# Designing an antibody against a RelE/ParE family toxin

A tyrosine stands out from one helix of our target, offering a ring to pack against and a hydroxyl for hydrogen bonding. The target is a type II toxin-antitoxin system RelE/ParE family toxin from Alteromonas, and the binder is an antibody Fv. All the complexes here are models, so every outcome is a prediction rather than a measurement.

Target sequence: MRFILSIRPEAEEDIKDAYSYYQQCQTGLGNDFIASVESALINITENPEIYQKVYRDFRRVLIGHFPFGVFYKMFGNKVLVFAVMHTSRAPRTWQKRS

Starting antibody: VH: EVQLVQSGAEVKKPGSSVKVSCKASGYISLPGILSWVRQAPGQGLEWMGEIISIISKTYYAQKFQGRVTITADESTSTAYMELSSLRSEDTAVYYCARLHGPDDERFNYWGQGTLVTVSS VL: NFMLTQPHSVSESPGKTVTISCTRSSGSIIGRHLQWYQQRPGSAPTTVIYRGTNRPSGVPDRFSGSIDSSSNSASLTISGLKTEDEADYYCQSRASNTNSTVFGGGTKLTVL

Predicted complex (target, then binder):
Amino acid sequence: MRFILSIRPEAEEDIKDAYSYYQQCQTGLGNDFIASVESALINITENPEIYQKVYRDFRRVLIGHFPFGVFYKMFGNKVLVFAVMHTSRAPRTWQKRS
Amino acid sequence: EVQLVQSGAEVKKPGSSVKVSCKASGYISLPGILSWVRQAPGQGLEWMGEIISIISKTYYAQKFQGRVTITADESTSTAYMELSSLRSEDTAVYYCARLHGPDDERFNYWGQGTLVTVSS
Amino acid sequence: NFMLTQPHSVSESPGKTVTISCTRSSGSIIGRHLQWYQQRPGSAPTTVIYRGTNRPSGVPDRFSGSIDSSSNSASLTISGLKTEDEADYYCQSRASNTNSTVFGGGTKLTVL
């Protein structure tokens, strides 16, 4: 692992909310969501530069199997995750968290 | 490759508490879904609880509810299990173990175990 | 919740075959949620079967797993027994509705 990853409290809450939603849909589905989030975070920490900027210095990676994106910024060798949101959410909902 | 390294053996008196650490290192710094499992001498494996580290969500076995606290510190990639109001029957080896992932519920990585001895 | 019941001990001679059962007390046994672990004295458990029938890399093909839905049980079969197979064996499954984990009581395998 080459980059140090931090998750902001707002992004942690995004993950909690999605986890709770999927667990209510089907027991165990929230755990699948967590595993897919972890896979996306690993991909970011391995190669944070390869994912397209979607607004200013903000980048997004899509979570496999779920309609969510992970939004992050880079600061040298650090990666800051500031949102995890459904792909249908209006862009300004995560843009305001900069 | 994930490695789980636990804190060393402890000797405790009845009524006290113990806090065992489990540090994840190697390929992934996030401990994922991490369980604590204990094994008393000559006995089987007993699941105590788990933490989903990235959201600090915990689940506890009913037997340990109220006595066990599981936490994680993502900045150090370390999880902790604290067991309070210790009794002699709490003498056991305590393991941390990482759940593999979706559609695969095996514990694919285990710590080396921490012996906790509760005696007067 | 449910329990996983295993025989307390089994024994067999080198070169022979042994089968260790794991019976689920309530709800249907589902292979993709069932694992088998081997544990030698003084060591952490290691996986020998996952998702009912799969072997991790490095586990000999003489280890096999099966599911019998009619008896609501899983089986670990070890053929061509070696003295190094002497260990405790545990089945494990997850209660997805409570995010809890259930281990079987364990089976001591003696190779005589």
């Amino acid at each position: 692992m080459r980059f140090i990853l931090s998750i902001r409290p707002e992004a942690e809450e995004d993950i909690k909310d999605a986890y709770s939603y999927y667990q209510q849909c089907q027991t165990g589905l929230g755990n699948d969501f967590i595993a897919s989030v972890e896979s996306a975070l690993i991909n970011i920490t391995e190669n944070p530069e390869i994912y397209q900027k979607v607004y200013r210095d903000f980048r997004r990676v899509l979570i496999g199997h779920f309609p969510f994106g992970v939004f992050y910024k880079m600061f040298g060798n650090k990666v800051l995750v500031f949102a995890v949101m459904h792909t249908s959410r209006a862009p300004r909902t995560w843009q305001k968290r900069s | 490759e994930v490695q789980l390294v636990q804190s060393g053996a402890e000797v405790k008196k009845p009524g006290s508490s113990v806090k065992v650490s489990c540090k994840a290192s190697g390929y992934i710094s996030l401990p994922g879904i991490l369980s604590w499992v204990r094994q008393a001498p000559g006995q089987g494996l007993e699941w105590m609880g788990e933490i989903i580290s990235i959201i600090s969500k915990t689940y506890y076995a009913q037997k340990f509810q109220g006595r066990v606290t599981i936490t994680a510190d993502e900045s150090t990639s370390t999880a902790y299990m604290e067991l309070s109001s210790l009794r002699s029957e709490d003498t056991a080896v305590y393991y941390c173990a990482r759940l593999h992932g979706p559609d695969d519920e095996r514990f694919n990585y285990w710590g080396q175990g921490t012996l906790v001895t509760v005696s007067s | 919740n449910f329990m996983l019941t295993q025989p307390h001990s089994v024994s067999e001679s080198p070169g022979k075959t042994v089968t260790i059962s794991c019976t689920r007390s309530s709800g249907s046994i589902i292979g993709r949620h069932l694992q088998w672990y081997q544990q030698r004295p003084g060591s952490a458990p290691t996986t020998v079967i996952y998702r009912g029938t799969n072997r991790p890399s490095g586990v000999p093909d003489r280890f096999s797993g099966s599911i019998d839905s009619s008896s609501n049980s899983a089986s670990l079969t070890i053929s061509g027994l070696k003295t190094e197979d002497e260990a405790d064996y545990y089945c494990q499954s997850r209660a997805s509705n409570t995010n809890s984990t259930v281990f079987g009581g364990g089976t001591k395998l003696t190779v005589l």

That tyrosine is target Y19. Antibody residues are marked heavy or light and numbered sequentially along each chain. Each step makes replacements in the template, the best design so far.

Step 1. With heavy I28V, G32R and P102S, the binder's predicted hold loosens. In the template, heavy I28 rests on target I42, heavy G32 grazes target E38, and heavy P102 lies against target D32 and A35. The variant has no reliable pose, and no single replacement can be blamed.

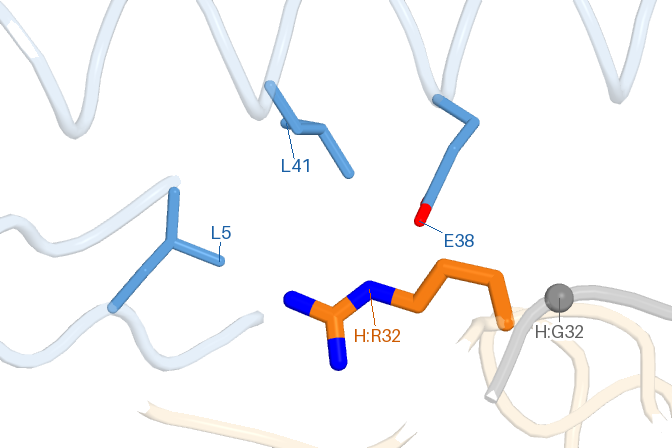
Heavy G32R near target L5, E38 and L41, with the old side chain gray, the new one orange and target residues blue. In every panel, a dashed line is a polar contact in that particular model; some don't hold up in repeat predictions, and the text doesn't count them.

Step 2. If heavy I33S is tested, it is expected to come out behind the template. The isoleucine leans on target N31. Small, polar serine probably cannot supply that packing, though its placement is uncertain.

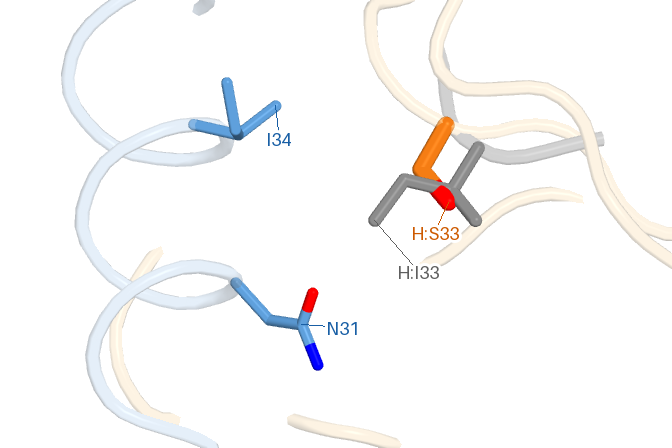
Heavy I33S beside target N31 and I34.

Step 3. Carrying heavy I54H and light N97Q, the antibody is predicted to be a far weaker binder. Heavy I54, in CDR-H2, nestles among target I15, I34 and V37, while light N97 only brushes target T27. No dependable pose emerges, but a polar ring seems ill suited to that hydrophobic patch.

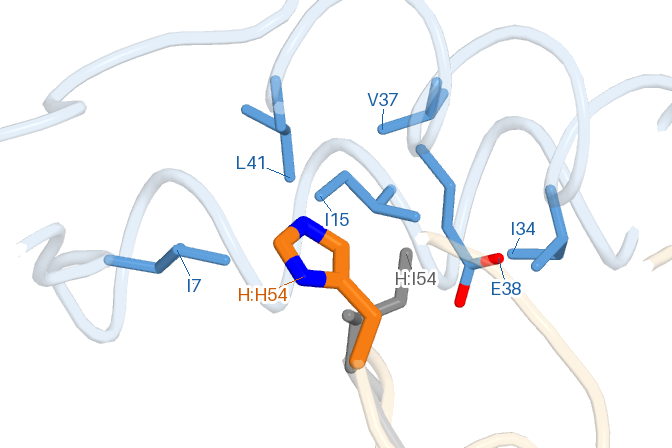
Heavy I54H overlaid among target I15, I34 and V37.

Step 4. The affinity forecast for heavy I54K is a steep decline from the template. This time the position is changed alone. The model cannot settle on a pose, but burying a charge among target I15, I34 and V37 is a likely cost.

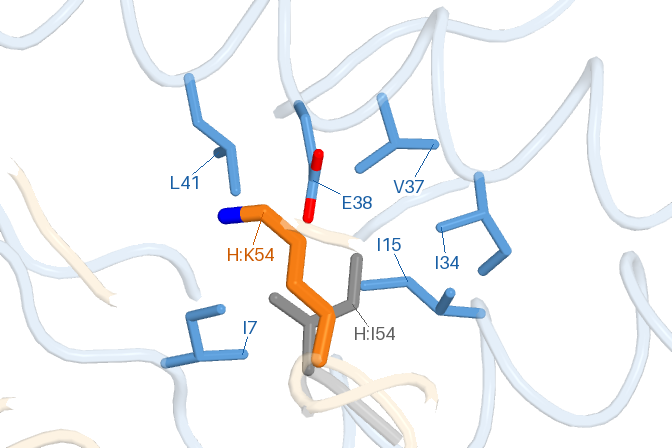
Heavy I54K overlaid among target I15, I34 and V37.

Step 5. Combining heavy I52Q and I54V with light S96D greatly weakens predicted binding. Heavy I52 spans target Y19 and I34 in the template, and light S96 meets target T27. The new contacts are uncertain. Polar glutamine and shorter valine may thin the hydrophobic packing, and the aspartate could also contribute.

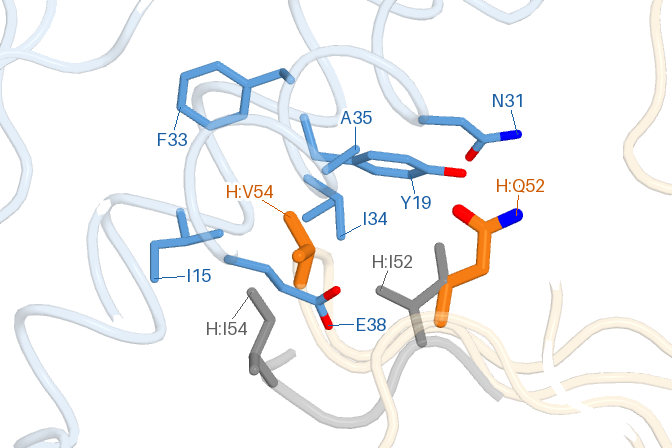
Heavy I54V and I52Q overlaid near target I15, Y19 and I34.

Step 6. The variant with heavy I52Y, heavy I54T and light R94T is predicted to bind far less tightly than the template. Light R94 barely reaches target N31, whereas both isoleucines pack against the target. Extra bulk and polarity in CDR-H2 are plausible causes, with no trustworthy pose to confirm them.

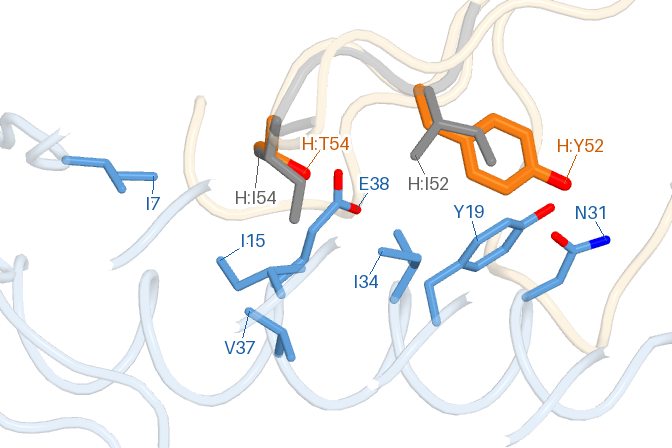
Heavy I54T and I52Y overlaid near target I15, Y19 and I34.

Step 7. With light S96D alone, the modelled hold loosens. The serine sits against target T27, which offers no opposite charge for an aspartate. That may matter, but the variant cannot be placed reliably. The starting antibody remains the template.

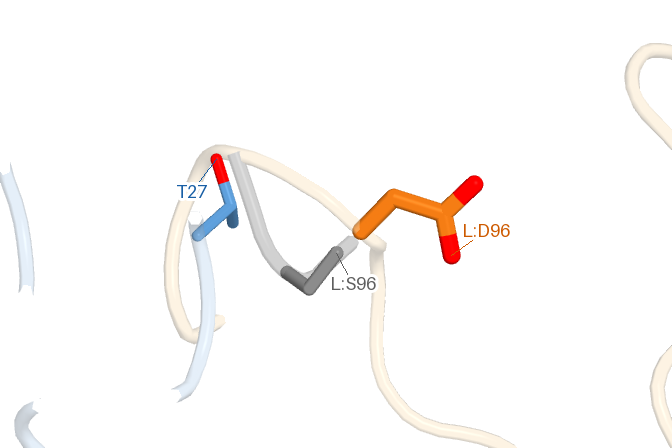
Light S96D beside target T27.

Step 8. If heavy D104G is tested, it is expected to come out ahead of the template. Neither residue makes steady contact, but the surroundings shift. Heavy R106 gains a hydrogen bond to target N43, heavy F107 meets target E38, and heavy I33 reaches target I34. Heavy P102 and D103 leave target D32, separating two negative charges. Flexible glycine probably lets CDR-H3 settle differently, and it is carried forward.

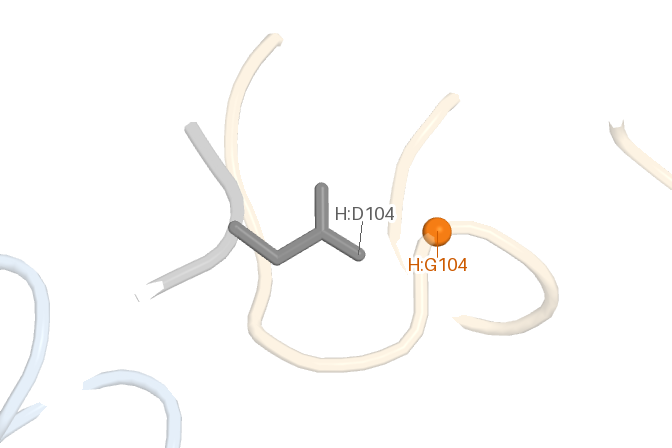
Heavy D104G, with no target residue close enough to draw.

Step 9. Carrying heavy I55Y and R106H, the antibody is predicted to be a much weaker binder. Heavy I55 lies across target I15, K16, Y19 and I34, and heavy R106 hydrogen-bonds to target N43. Tyrosine may be too bulky and histidine too short, though the new geometry is unresolved.

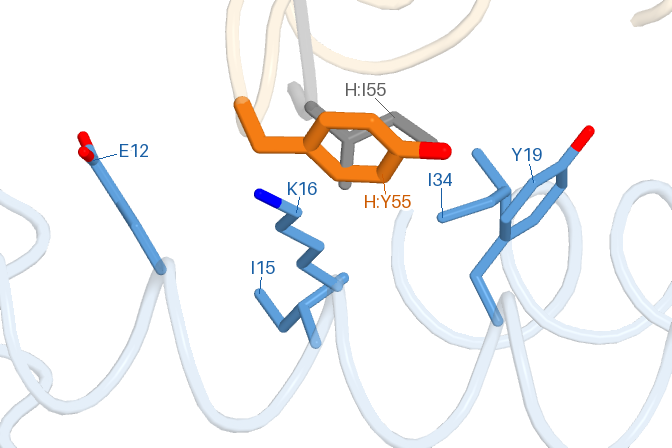
Heavy I55Y near target I15, K16, Y19 and I34.

Step 10. The affinity forecast for heavy P31D, I33W and P102Y is a decline. Heavy D31 loses proline's faint touch on target E38, while heavy W33 adds target A35 to its contacts. Heavy Y102 keeps target A35, reaches S36 and hydrogen-bonds to H65. However, heavy I52 comes away from target Y19 and I34, and the heavy G32 backbone loses its hydrogen bond to target E38. Those losses may outweigh the gains.

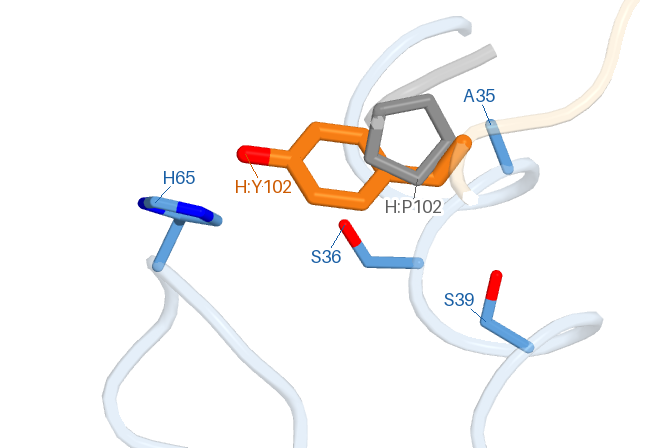
Heavy P102Y near target A35, S36, S39 and H65.

Step 11. Combining heavy G26D, Y27E and H100R sharply weakens predicted binding. In the template, the heavy G26 backbone hydrogen-bonds to target R2, heavy Y27 covers target I42, and heavy H100 has no steady partner. No clear pose results, but trading a ring for an acid near target I42 and E46 looks unfavorable.

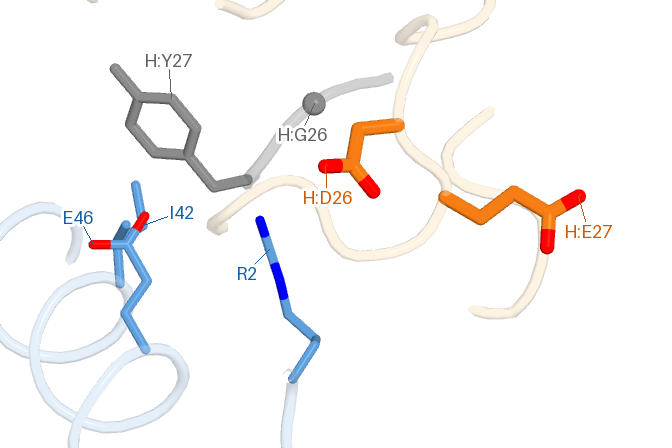
Heavy Y27E and G26D overlaid near target R2, I42 and E46.

Step 12. The variant with heavy P31V, heavy P102Y and light R32K may well bind more tightly than the template, the modelling suggests. Heavy V31 and I28 now reach target L41, and heavy Y102 again adds target S36 and H65. Light K32 keeps the salt bridge to target D32 but drops a hydrogen bond to Q26. The heavy G32 bond disappears here too, so that loss alone seems unlikely to explain step 10. Added packing with heavy I52 undisturbed may be the difference. All three replacements join the template.

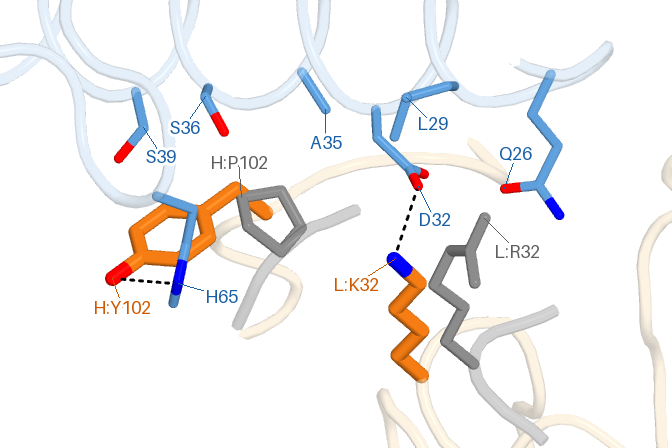
Heavy P102Y and light R32K near target Q26, D32, A35 and H65.

Step 13. With light R51S, the predicted hold is essentially unchanged. Neither side chain steadily touches the target. Hydrogen bonds appear from heavy Y27 to target E46 and from heavy D103 to target S39, without evident benefit. The template keeps its arginine.

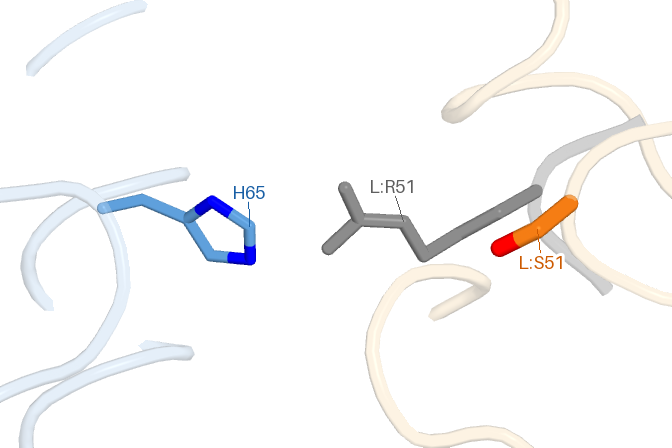
Light R51S near target H65.

Step 14. If heavy Y27R and R98Y are tested together, they are expected to fall far behind the template. Packing by heavy Y27 on target I42 and T45 gives way to glancing contact with R2 and E46. Heavy Y98 cannot keep arginine's salt bridge to target E38, and heavy I28 slips off target L41. Either replacement could account for the drop.

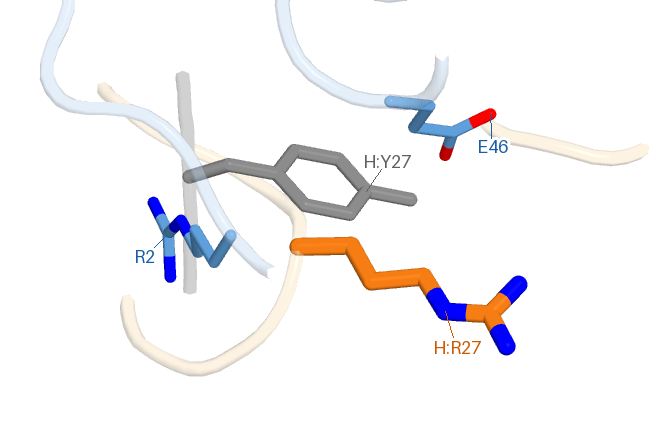
Heavy Y27R near target R2 and E46.

Step 15. Carrying heavy K57I and light S96D, the antibody is predicted to be a stronger binder. Heavy I57 meets target Y19 as lysine did, perhaps suiting the ring better without a charge. Light D96 only skims target T27. Heavy D103 gains a hydrogen bond to target S39, while heavy I55 leaves target I34. Step 7 makes the isoleucine the likelier contributor, but the template has since changed, so credit is uncertain. Both replacements are kept.

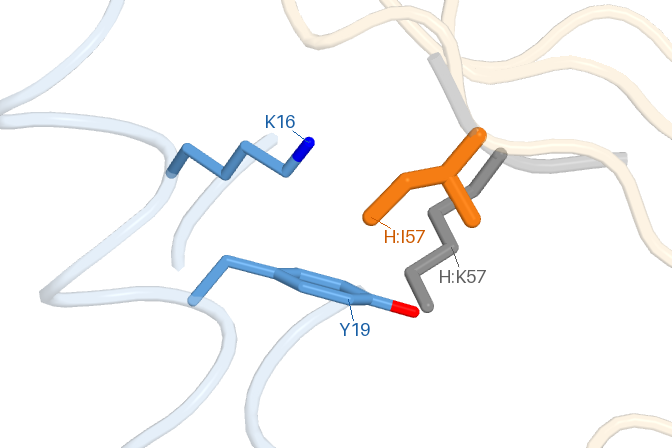
Heavy K57I beside target K16 and Y19.

Step 16. The affinity forecast for heavy H100I is an improvement over the template. Both histidine and isoleucine merely graze target A35, so the contacts do not explain the gain. The replacement is carried forward.

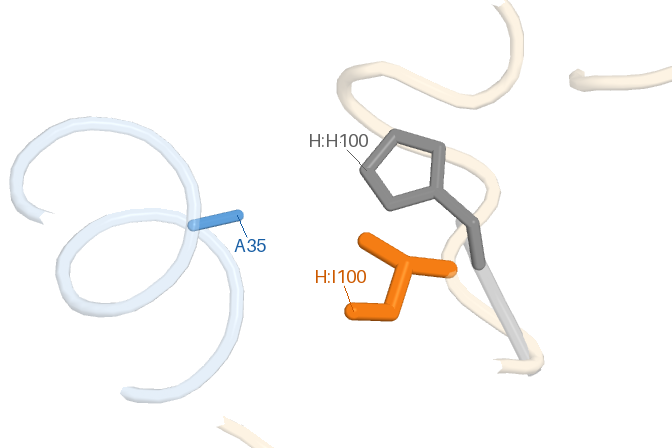
Heavy H100I near target A35.

Step 17. Restoring three starting residues through heavy I57K, heavy Y102P and light D96S greatly weakens predicted binding. Heavy K57 loses target Y19, and heavy P102 meets target S39 instead of D32 and H65. Heavy D103 and R106 lose their hydrogen bonds to target S39, and heavy I33 leaves target I34. A light S96 backbone bond to target T27 and heavy V31 packing on target L41 apparently cannot compensate. The template stands.

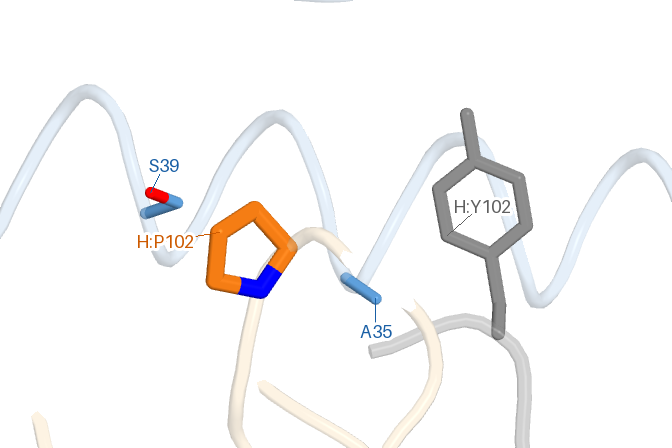
Heavy Y102P near target A35 and S39.

The best design comes from step 16 and is predicted to bind far better than the start, with a confidently modelled interface. It carries heavy P31V, K57I, H100I, P102Y and D104G, plus light R32K and S96D.

Final antibody: VH: EVQLVQSGAEVKKPGSSVKVSCKASGYISLVGILSWVRQAPGQGLEWMGEIISIISITYYAQKFQGRVTITADESTSTAYMELSSLRSEDTAVYYCARLIGYDGERFNYWGQGTLVTVSS VL: NFMLTQPHSVSESPGKTVTISCTRSSGSIIGKHLQWYQQRPGSAPTTVIYRGTNRPSGVPDRFSGSIDSSSNSASLTISGLKTEDEADYYCQSRADNTNSTVFGGGTKLTVL

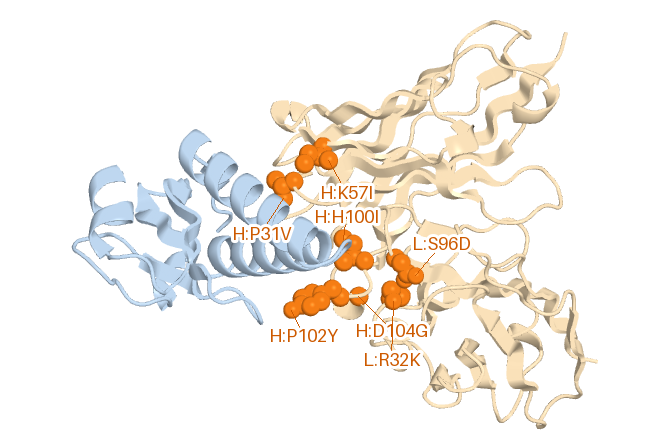
The final complex, with the target pale blue, the binder pale orange and side chains that differ from the start as orange spheres.

What does this target want? The predictions favor branched hydrophobic side chains in CDR-H2: isoleucines at heavy 52, 55 and 57 around target Y19, and at heavy 54 against target I7 and I15. Heavy Y59 adds a hydrogen bond to target Y19. In CDR-H1, they favor tyrosine at heavy 27, valine at heavy 31 and isoleucines at heavy 28 and 33, spread along the helix bearing target I34, L41 and I42.

The favored charges have partners, with heavy R98 pairing with target E38, heavy R106 with target N43, and light R94 with target D32. CDR-H3 fares best with glycine at heavy 104, isoleucine at heavy 100 and aromatic rings at heavy 102 and 107, although the rings' contributions are never isolated.

The predictions argue most clearly against a charged residue like lysine at heavy 54 or a small polar one at heavy 33. Combined replacements also suggest avoiding bulkier or more polar residues at heavy 52 and 55, and keeping heavy Y27 and R98 in place.